The target is a DUF1801 domain-containing protein from Bacteroidota, and the sequence shown may be just one domain of it. The binder is a nanobody of 121 residues.

Target sequence: MVSIKSKEIEDYVNGLTDLQKELVLAIRDAVLSADERIQESIKWSSIAFFNKKNICGFRVAKAHVTLLFMEGASLSDTYNILQGNGAKARIYKLTNVSEINSKALAELVNESLDKGM

Starting nanobody: QVQLVESGGGSVQAGGSLRLSCAASGVTDSINAMGWFRQAPGKQREFVAAINTGTGYTYYADSVKGRFTITRDNAKNTMYLQMDSLKPEDTAVYYCNADVEVDGVNFEDYWGQGTQVTVSS

The two are predicted to dock like this:
């Protein structure tokens, strides 16, 4: 599990319900573990992951968590985990930790970095 | 069709208070977050405050922290910004923003028309 070093992120996580916290922390661990260059901060009231630009960020609901990839349409998504039909953004929606495909997330994060994000 | 309508703007003297409201209508799925931005003449639009509807988390720009309070009416898709201890530098057009889930698979940002806040010294 990747430690939380920011007071702001710690406060955010401590405000989550048990379900939200479980999902957020598991997804966060998968994203941050994909590459050491990935940074995190609170942006617009949720955790966002970035290097040079925002790569993905959370949208947290009561019964599910969505990870939004800002440039998801440009990613190969070989595990076919992304949804959406907008011009750029795609989402990965999850209701439980057993749905998390860490290998797919690592692929998406690594491709985002290779594309200069 | 999602629409955001601001109200509550106006003129006050420094040290005064105003309360802005933003009512969202036409939401078919859910609102992820709502927030306030402001733009003074000749400046870029800047973040003021936001509230996440799923978690209740609130976030404030340093320039307004301790003076402004964002809240949400859980029944009405309405957000409020209580602005206390107002300063002339708070003078701006204040815009409501919402990040809304649409069609179950997309998120879109919506903006209100803006409401003028003027703080005179």
């Amino acid at each position: 599990m990747v430690s939380i070093k920011s007071k702001e992120i710690e406060d955010y996580v401590n405000g989550l319900t048990d379900l939200q916290k479980e999902l957020v922390l598991a997804i966060r661990d998968a994203v941050l573990s994909a590459d050491e260059r990935i940074q995190e901060s609170i942006k617009w009231s949720s955790i966002a992951f970035f290097n040079k630009k925002n790569i993905c960020g959370f949208r947290v609901a009561k019964a599910h968590v969505t990870l939004l990839f800002m440039e998801g349409a440009s990613l190969s998504d070989t595990y076919n985990i992304l949804q959406g039909n907008g011009a750029k953004a795609r989402i990965y929606k999850l209701t439980n930790v057993s749905e998390i495909n860490s290998k797919a997330l690592a692929e998406l994060v690594n491709e985002s970095l290779d594309k200069g994000m | 069709q999602v629409q955001l309508v601001e109200s509550g703007g106006g003129s006050v003297q420094a040290g005064g208070s105003l309360r802005l409201s933003c009512a969202a209508s036409g939401v078919t799925d859910s609102i992820n977050a709502m927030g306030w931005f402001r733009q003074a003449p000749g400046k870029q639009r800047e973040f003021v405050a936001a509230i996440n509807t799923g978690t209740g988390y609130t976030y404030y720009a340093d320039s307004v922290k301790g003076r402004f309070t964002i809240t949400r009416d859980n029944a009405k898709n309405t957000m409020y910004l209580q602005m206390d201890s107002l300063k002339p530098e708070d003078t701006a057009v204040y815009y409501c923003n919402a990040d809304v889930e649409v069609d179950g698979v997309n998120f879109e940002d919506y903006w209100g028309q803006g409401t003028q806040v003027t703080v005179s010294s």

The target's site includes helix residues D11, Y12 and G15, strand residues such as R59, V60, T66, L68 and K93, and loops carrying W44, S45 and Q83 to G86. Numbering runs sequentially along each chain, with no antibody scheme. All structures and binding effects here come from computation, not experiment. Each trial edits the running best, initially the starting nanobody.

## Trial 1: T55E

Q: Binder T55, in CDR2, rests against target L16 and V60. Is T55E likely to hurt the interaction?

A: Yes, it likely does, and the edit is dropped. The variant cannot be placed reliably on the target. Glutamate's charge is probably a poor match for two hydrocarbon side chains.

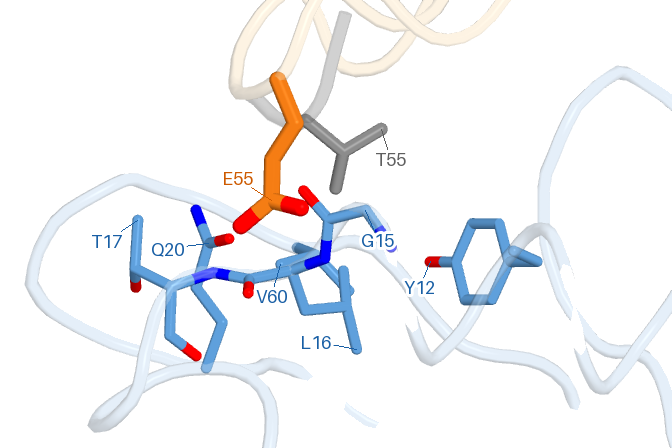
T55E laid onto the earlier design's pose near target L16 and V60, with the old side chain gray, the new one orange and target residues blue. These views use one predicted model apiece and draw its polar contacts as dashes; the text goes by what most predictions agree on, which may be fewer bonds.

## Trial 2: G54A

Q: The backbone of binder G54, in CDR2, hydrogen-bonds to target Q20. Where does G54A land relative to the running best?

A: Above it in the prediction, so G54A is carried forward. The Q20 bond disappears, and alanine sits against target A61. Its methyl group may add a small nonpolar contact while limiting the loop's flexibility.

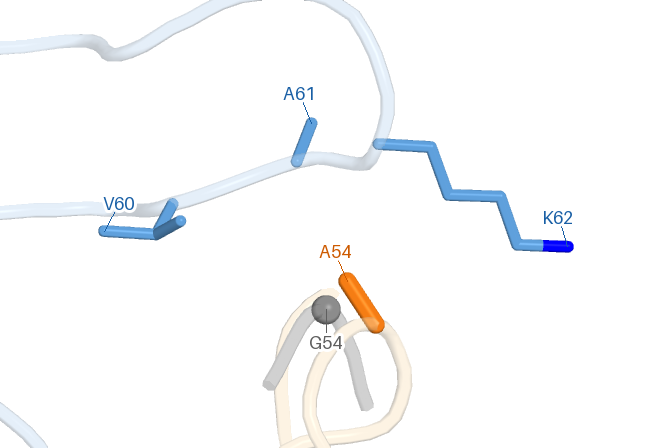
G54A beside target V60, A61 and K62.

## Trial 3: D99E/F107A

Q: In the binder's CDR3, D99 touches target W44 and forms a salt bridge with R59, while F107 lies across target R59, T66, L68 and I91. Might D99E/F107A bind more poorly?

A: Yes, much poorer binding is expected, and neither edit is kept. No dependable pose emerges. Removing the ring probably leaves a largely nonpolar patch uncovered, and the longer acid may misalign the salt bridge, but the two effects cannot be separated.

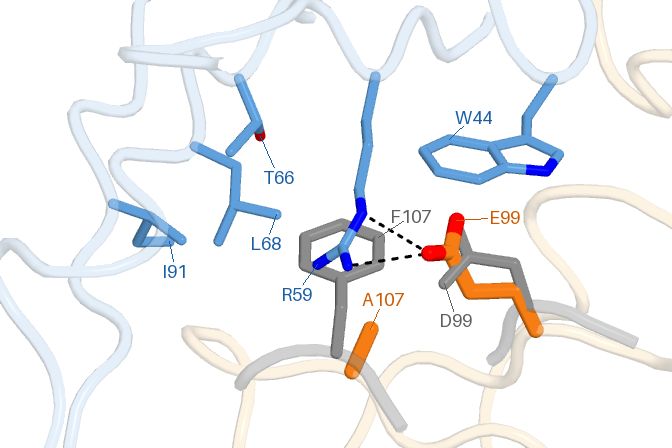
D99E/F107A with target W44, R59, T66, L68 and I91.

## Trial 4: V105H/F107H

Q: Binder V105, in CDR3, touches target G84, and binder F107 covers the patch around target L68. In the model, does V105H/F107H tighten or loosen the complex?

A: It loosens the modelled complex greatly, and both edits are dropped. The new contacts are uncertain. Histidine is aromatic but smaller and more polar than phenylalanine, so it may cover the patch poorly, though V105H could share the blame.

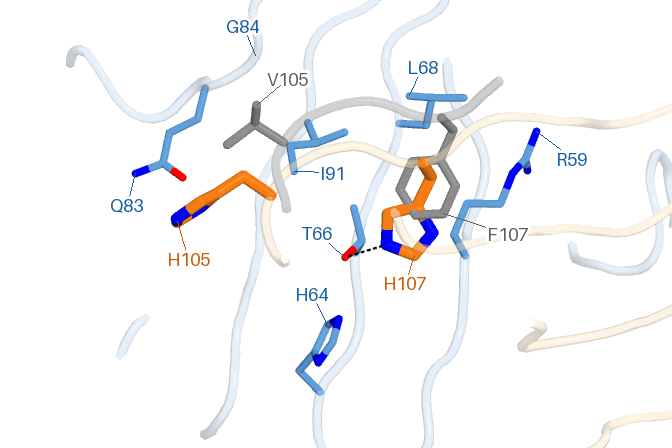
V105H/F107H with target R59, T66, L68, G84 and I91.

## Trial 5: N52P

Q: Binder N52, in CDR2, only grazes target S45 and V60. What would you expect from N52P?

A: Expect stronger binding, probably, and N52P joins the running best. Proline itself just brushes S45. Nearby, binder A54 gains a backbone hydrogen bond to target Q20 and contact with K62, while binder Y57 loses contact with target S45. Proline's constrained backbone may help by repositioning its neighbours.

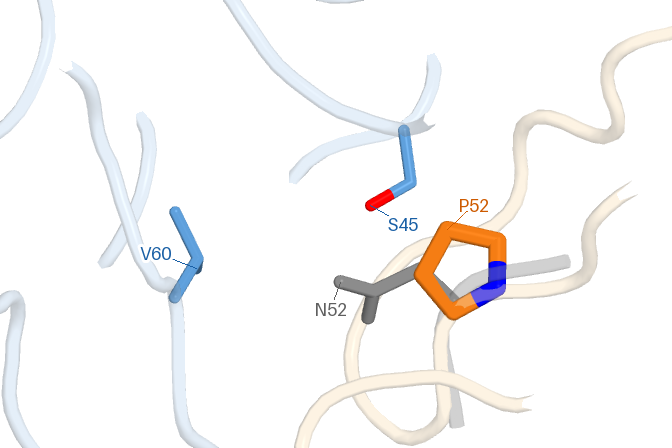
N52P near target S45 and V60.

## Trial 6: T53W/A54G

Q: In CDR2, binder T53 has no lasting target contact, while A54 touches target A61 and K62 and hydrogen-bonds to Q20. Does T53W/A54G lose affinity?

A: Yes, a large loss is predicted, so the pair is discarded. Tryptophan finds no stable partner, and glycine keeps the Q20 bond but loses the A61 and K62 contacts. Undoing the gain of trial 2 plausibly costs something, and the bulky tryptophan may also disturb the loop.

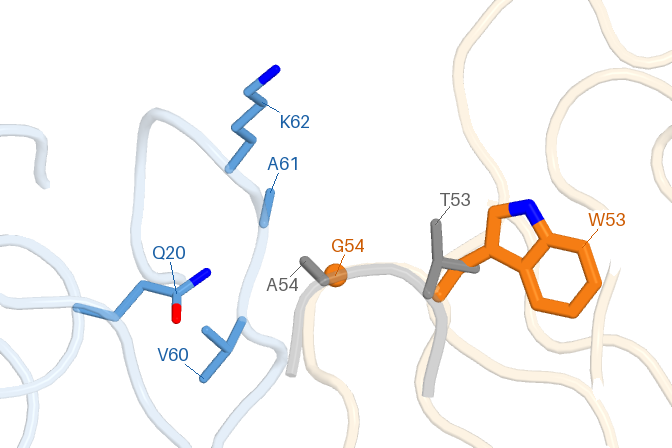
T53W/A54G with target Q20, V60, A61 and K62.

## Trial 7: N106I

Q: Binder N106, in CDR3, hydrogen-bonds to target N85 and to the backbone of N85 and G86. Is N106I likely to hurt the interaction?

A: Yes, it likely hurts badly, and the running best stands. The model settles on no trustworthy placement. Isoleucine's side chain cannot form hydrogen bonds, so the edit probably releases the binder's hold on this polar loop.

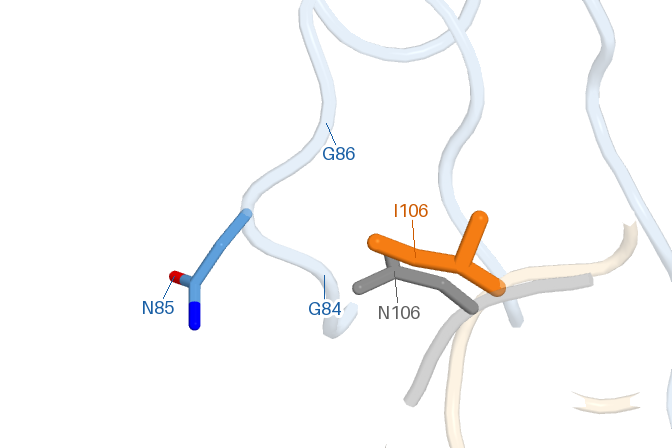
N106I beside target G84, N85 and G86.

## Trial 8: Y57L/D103G

Q: Binder Y57, in CDR2, leans on target helix residues D11 and Y12, while binder D103, in CDR3, has no persistent contact. Where does Y57L/D103G land relative to the running best?

A: Above it, as computed, and both edits are carried forward. Leucine lightly touches target D11, Y12 and G15. Binder A54 gains target V60 but gives up Q20 and K62, and binder T55 loses V60. These contacts do not readily explain the gain. A smaller side chain may suit the helix, or glycine may ease a turn in CDR3.

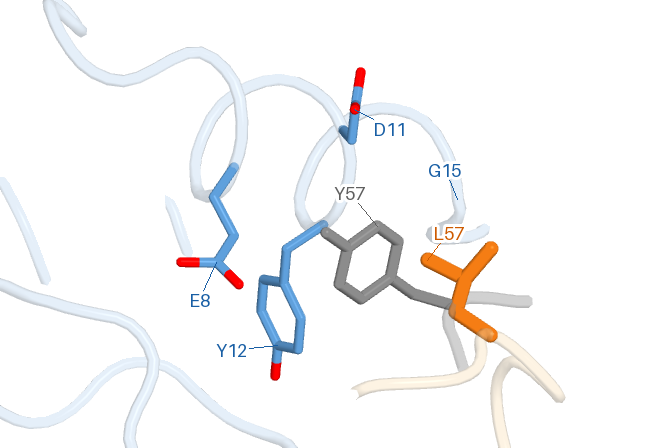
Y57L beside target E8, D11, Y12 and G15.

## Trial 9: N32Q/D109Y

Q: Binder N32, in CDR1, sits against target R59, and binder D109, in CDR3, has no regular partner on the target. Might N32Q/D109Y bind more poorly?

A: Yes, poorer binding is expected, and the pair is dropped. Glutamine leaves R59 and merely skims target V60 and A61. Tyrosine meets target W44 and hydrogen-bonds to R59. Those additions may fail to offset the loss of N32's fit, although neither edit is tested alone.

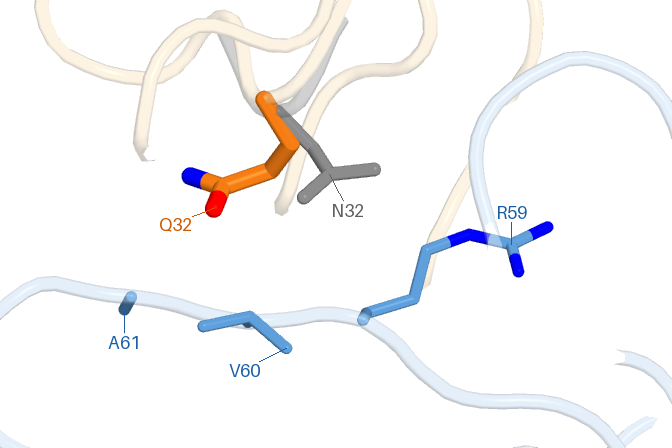
N32Q with target R59, V60 and A61.

## Trial 10: A50F/V105T

Q: Binder A50, in CDR2, is in faint contact with target W44 and S45, and binder V105 rests on target G84. Does A50F/V105T tighten or loosen the modelled complex?

A: It loosens the modelled complex sharply, so neither edit stays. Phenylalanine presses against W44 and S45, but binder F47 and Y59 both lose W44. Threonine only grazes target Q83, G84 and I91, while binder T55 gains target Y12. The new ring may crowd out W44's existing partners, and the more polar threonine may fit less well than valine.

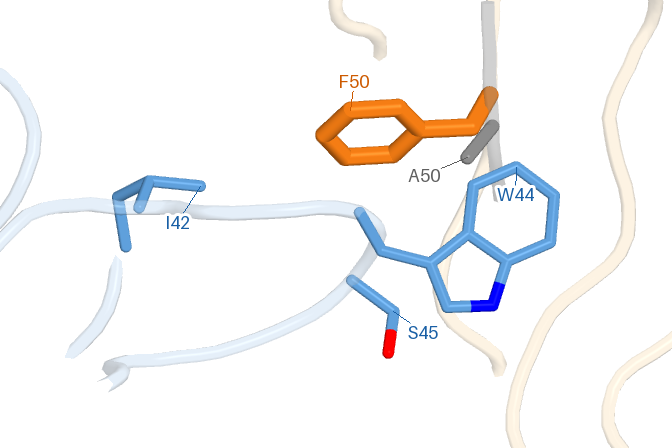
A50F with target I42, W44 and S45.

## Trial 11: V105Y

Q: Binder V105 still rests on target G84. What would you expect from V105Y alone?

A: Expect weaker binding, likely, so valine stays. Tyrosine touches both G84 and N85 of the target, so lost contact is not the explanation. A compact nonpolar side chain may fit best beside this loop, which is also consistent with the paired histidine and threonine edits.

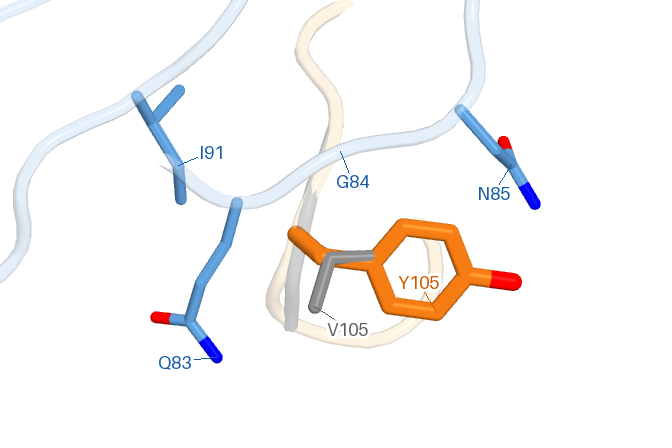
V105Y near target Q83, G84, N85 and I91.

## Trial 12: F107R

Q: Binder F107 now lies against target R59, T66 and I91. Does F107R lose affinity?

A: Yes, predicted affinity falls steeply, and the edit is rejected. The variant's position on the target is uncertain. Arginine probably sacrifices nonpolar packing while bringing a positive charge close to R59. This single edit supports the idea that losing the phenyl ring also contributes in trials 3 and 4.

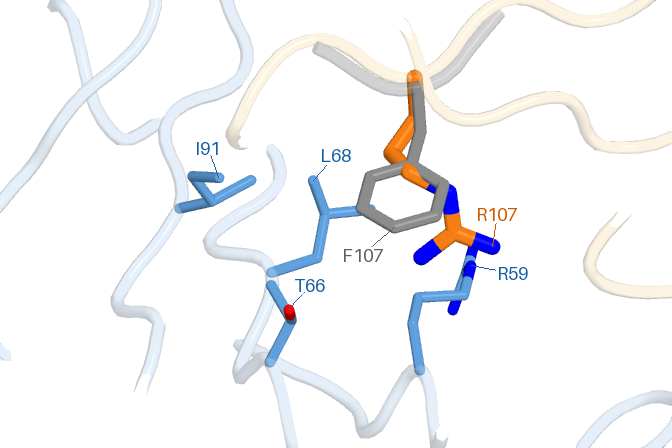
F107R laid onto the earlier design's pose, with target R59, T66, L68 and I91.

## Trial 13: P52N/D109Q

Q: Binder P52 now sits against target S45, and binder D109 still lacks a stable contact. Is P52N/D109Q likely to hurt the interaction?

A: No, it is predicted to help, and both edits are carried forward. The restored asparagine hydrogen-bonds to target S46 and the S45 backbone, while glutamine brushes target W44. Binder N32 also bonds to S46, and binder T55 gains target Y12. Binder F47 and Y59 lose W44, and F107 loses target I91.

Asparagine lacks these bonds going into trial 5, so its value may depend on the surrounding edits. D109Q could also account for the gain.

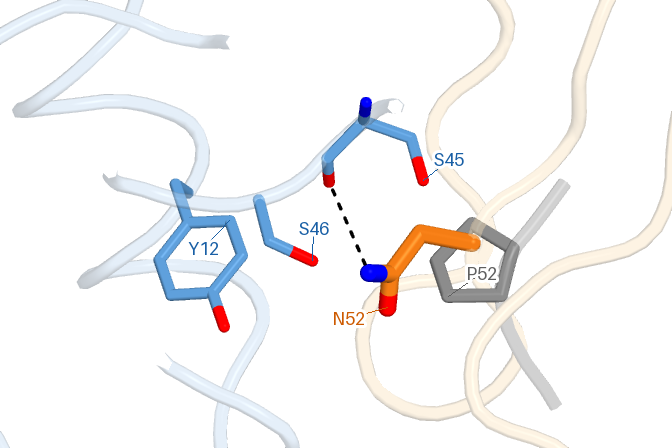
P52N with target Y12, S45 and S46.

## Trial 14: M34L

Q: Binder M34, in CDR1, makes no sustained contact with the target. Where does M34L land relative to the running best?

A: About on par in the prediction, so methionine stays. Leucine does not engage the target either. Binder F47 and Y59 regain target W44 and binder F107 regains target I91, while binder N32 loses its bond to target S46. These shifts may roughly cancel.

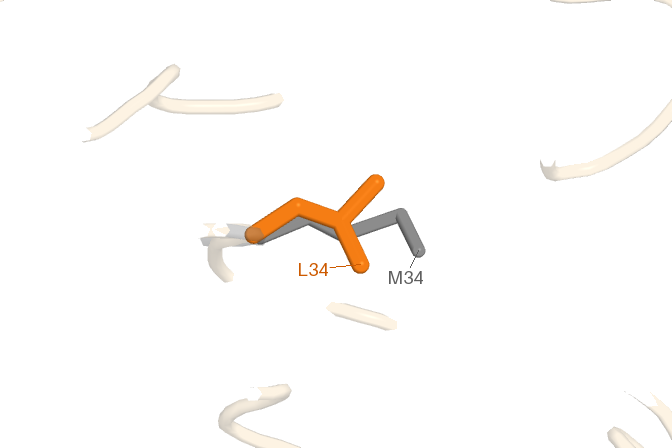
M34L, with no target residue close enough to draw.

## Trial 15: A33Y/N97M

Q: Binder A33, in CDR1, and N97, in CDR3, both touch target W44. Might A33Y/N97M bind more poorly?

A: Yes, poorer binding is expected, and both edits are dropped. Tyrosine contacts target W44 and S45, but methionine loses touch with the target. Binder N32 and N52 lose their bonds to target S46, and binder T55 loses target Y12, although the F47, Y59 and F107 contacts return as in trial 14. Extra bulk near W44 may disrupt the neighbouring hydrogen bonds.

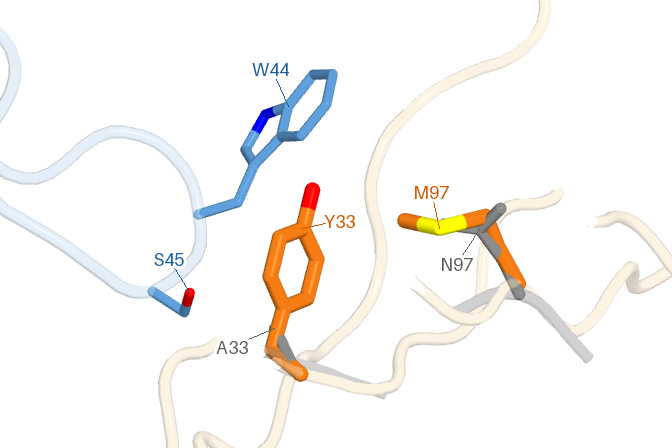
A33Y/N97M with target W44 and S45.

## Trial 16: T53I

Q: Binder T53, in CDR2, has no consistent target contact. In the model, does T53I tighten or loosen the complex?

A: Neither; modelled binding is about unchanged, and threonine stays. Isoleucine likewise finds no partner, suggesting that this position tolerates a modest change to another branched side chain.

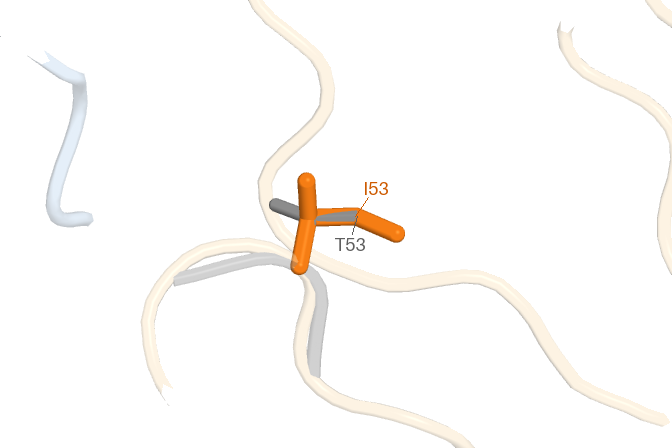
T53I, with no target residue near enough to show.

## What this target wants

The overall best is the design from trial 13. It carries G54A/Y57L/D103G/D109Q, has a confidently modelled interface, and is predicted to bind far better than the start.

Final nanobody: QVQLVESGGGSVQAGGSLRLSCAASGVTDSINAMGWFRQAPGKQREFVAAINTATGLTYYADSVKGRFTITRDNAKNTMYLQMDSLKPEDTAVYYCNADVEVGGVNFEQYWGQGTQVTVSS

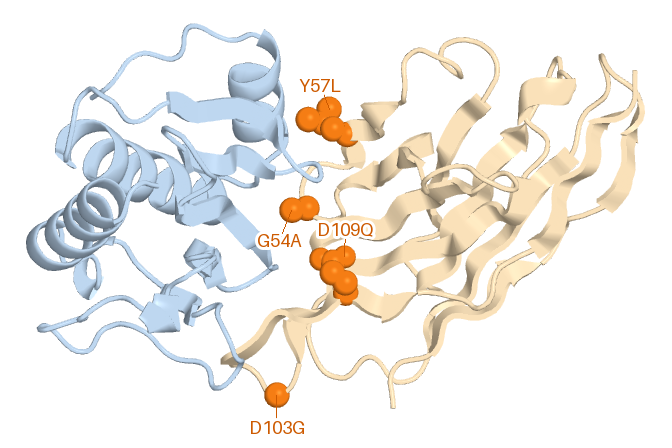
The final complex, with the target pale blue, the binder pale orange and side chains that differ from the start as orange spheres.

The predictions most clearly favor keeping three adjacent CDR3 residues. F107 supplies a nonpolar ring for target R59, T66 and L68, N106 supplies an amide that hydrogen-bonds to target N85, and V105 fits compactly against target G84. Binder D99 and E101 form salt bridges with target R59 and K93 respectively, though no trial isolates their value.

In CDR2, the predictions favor alanine over glycine at 54, beside target V60, and threonine over glutamate at 55, beside target L16. Leucine at 57 against the helix, a hydrogen-bonding asparagine at 52, and CDR3's G103 and Q109 are favored only as parts of paired edits. Around target W44, the best design retains binder A33, A50 and N97, alongside framework F37.

The predictions argue against acidic charge at binder position 55, replacing the phenyl ring at 107, removing the amide at 106 and putting a large ring at 105. Paired edits also suggest caution with bulky aromatics at 33, 50 and 53. Several variants gain contacts yet fare worse, so weigh each new contact against the packing and hydrogen bonds it may displace.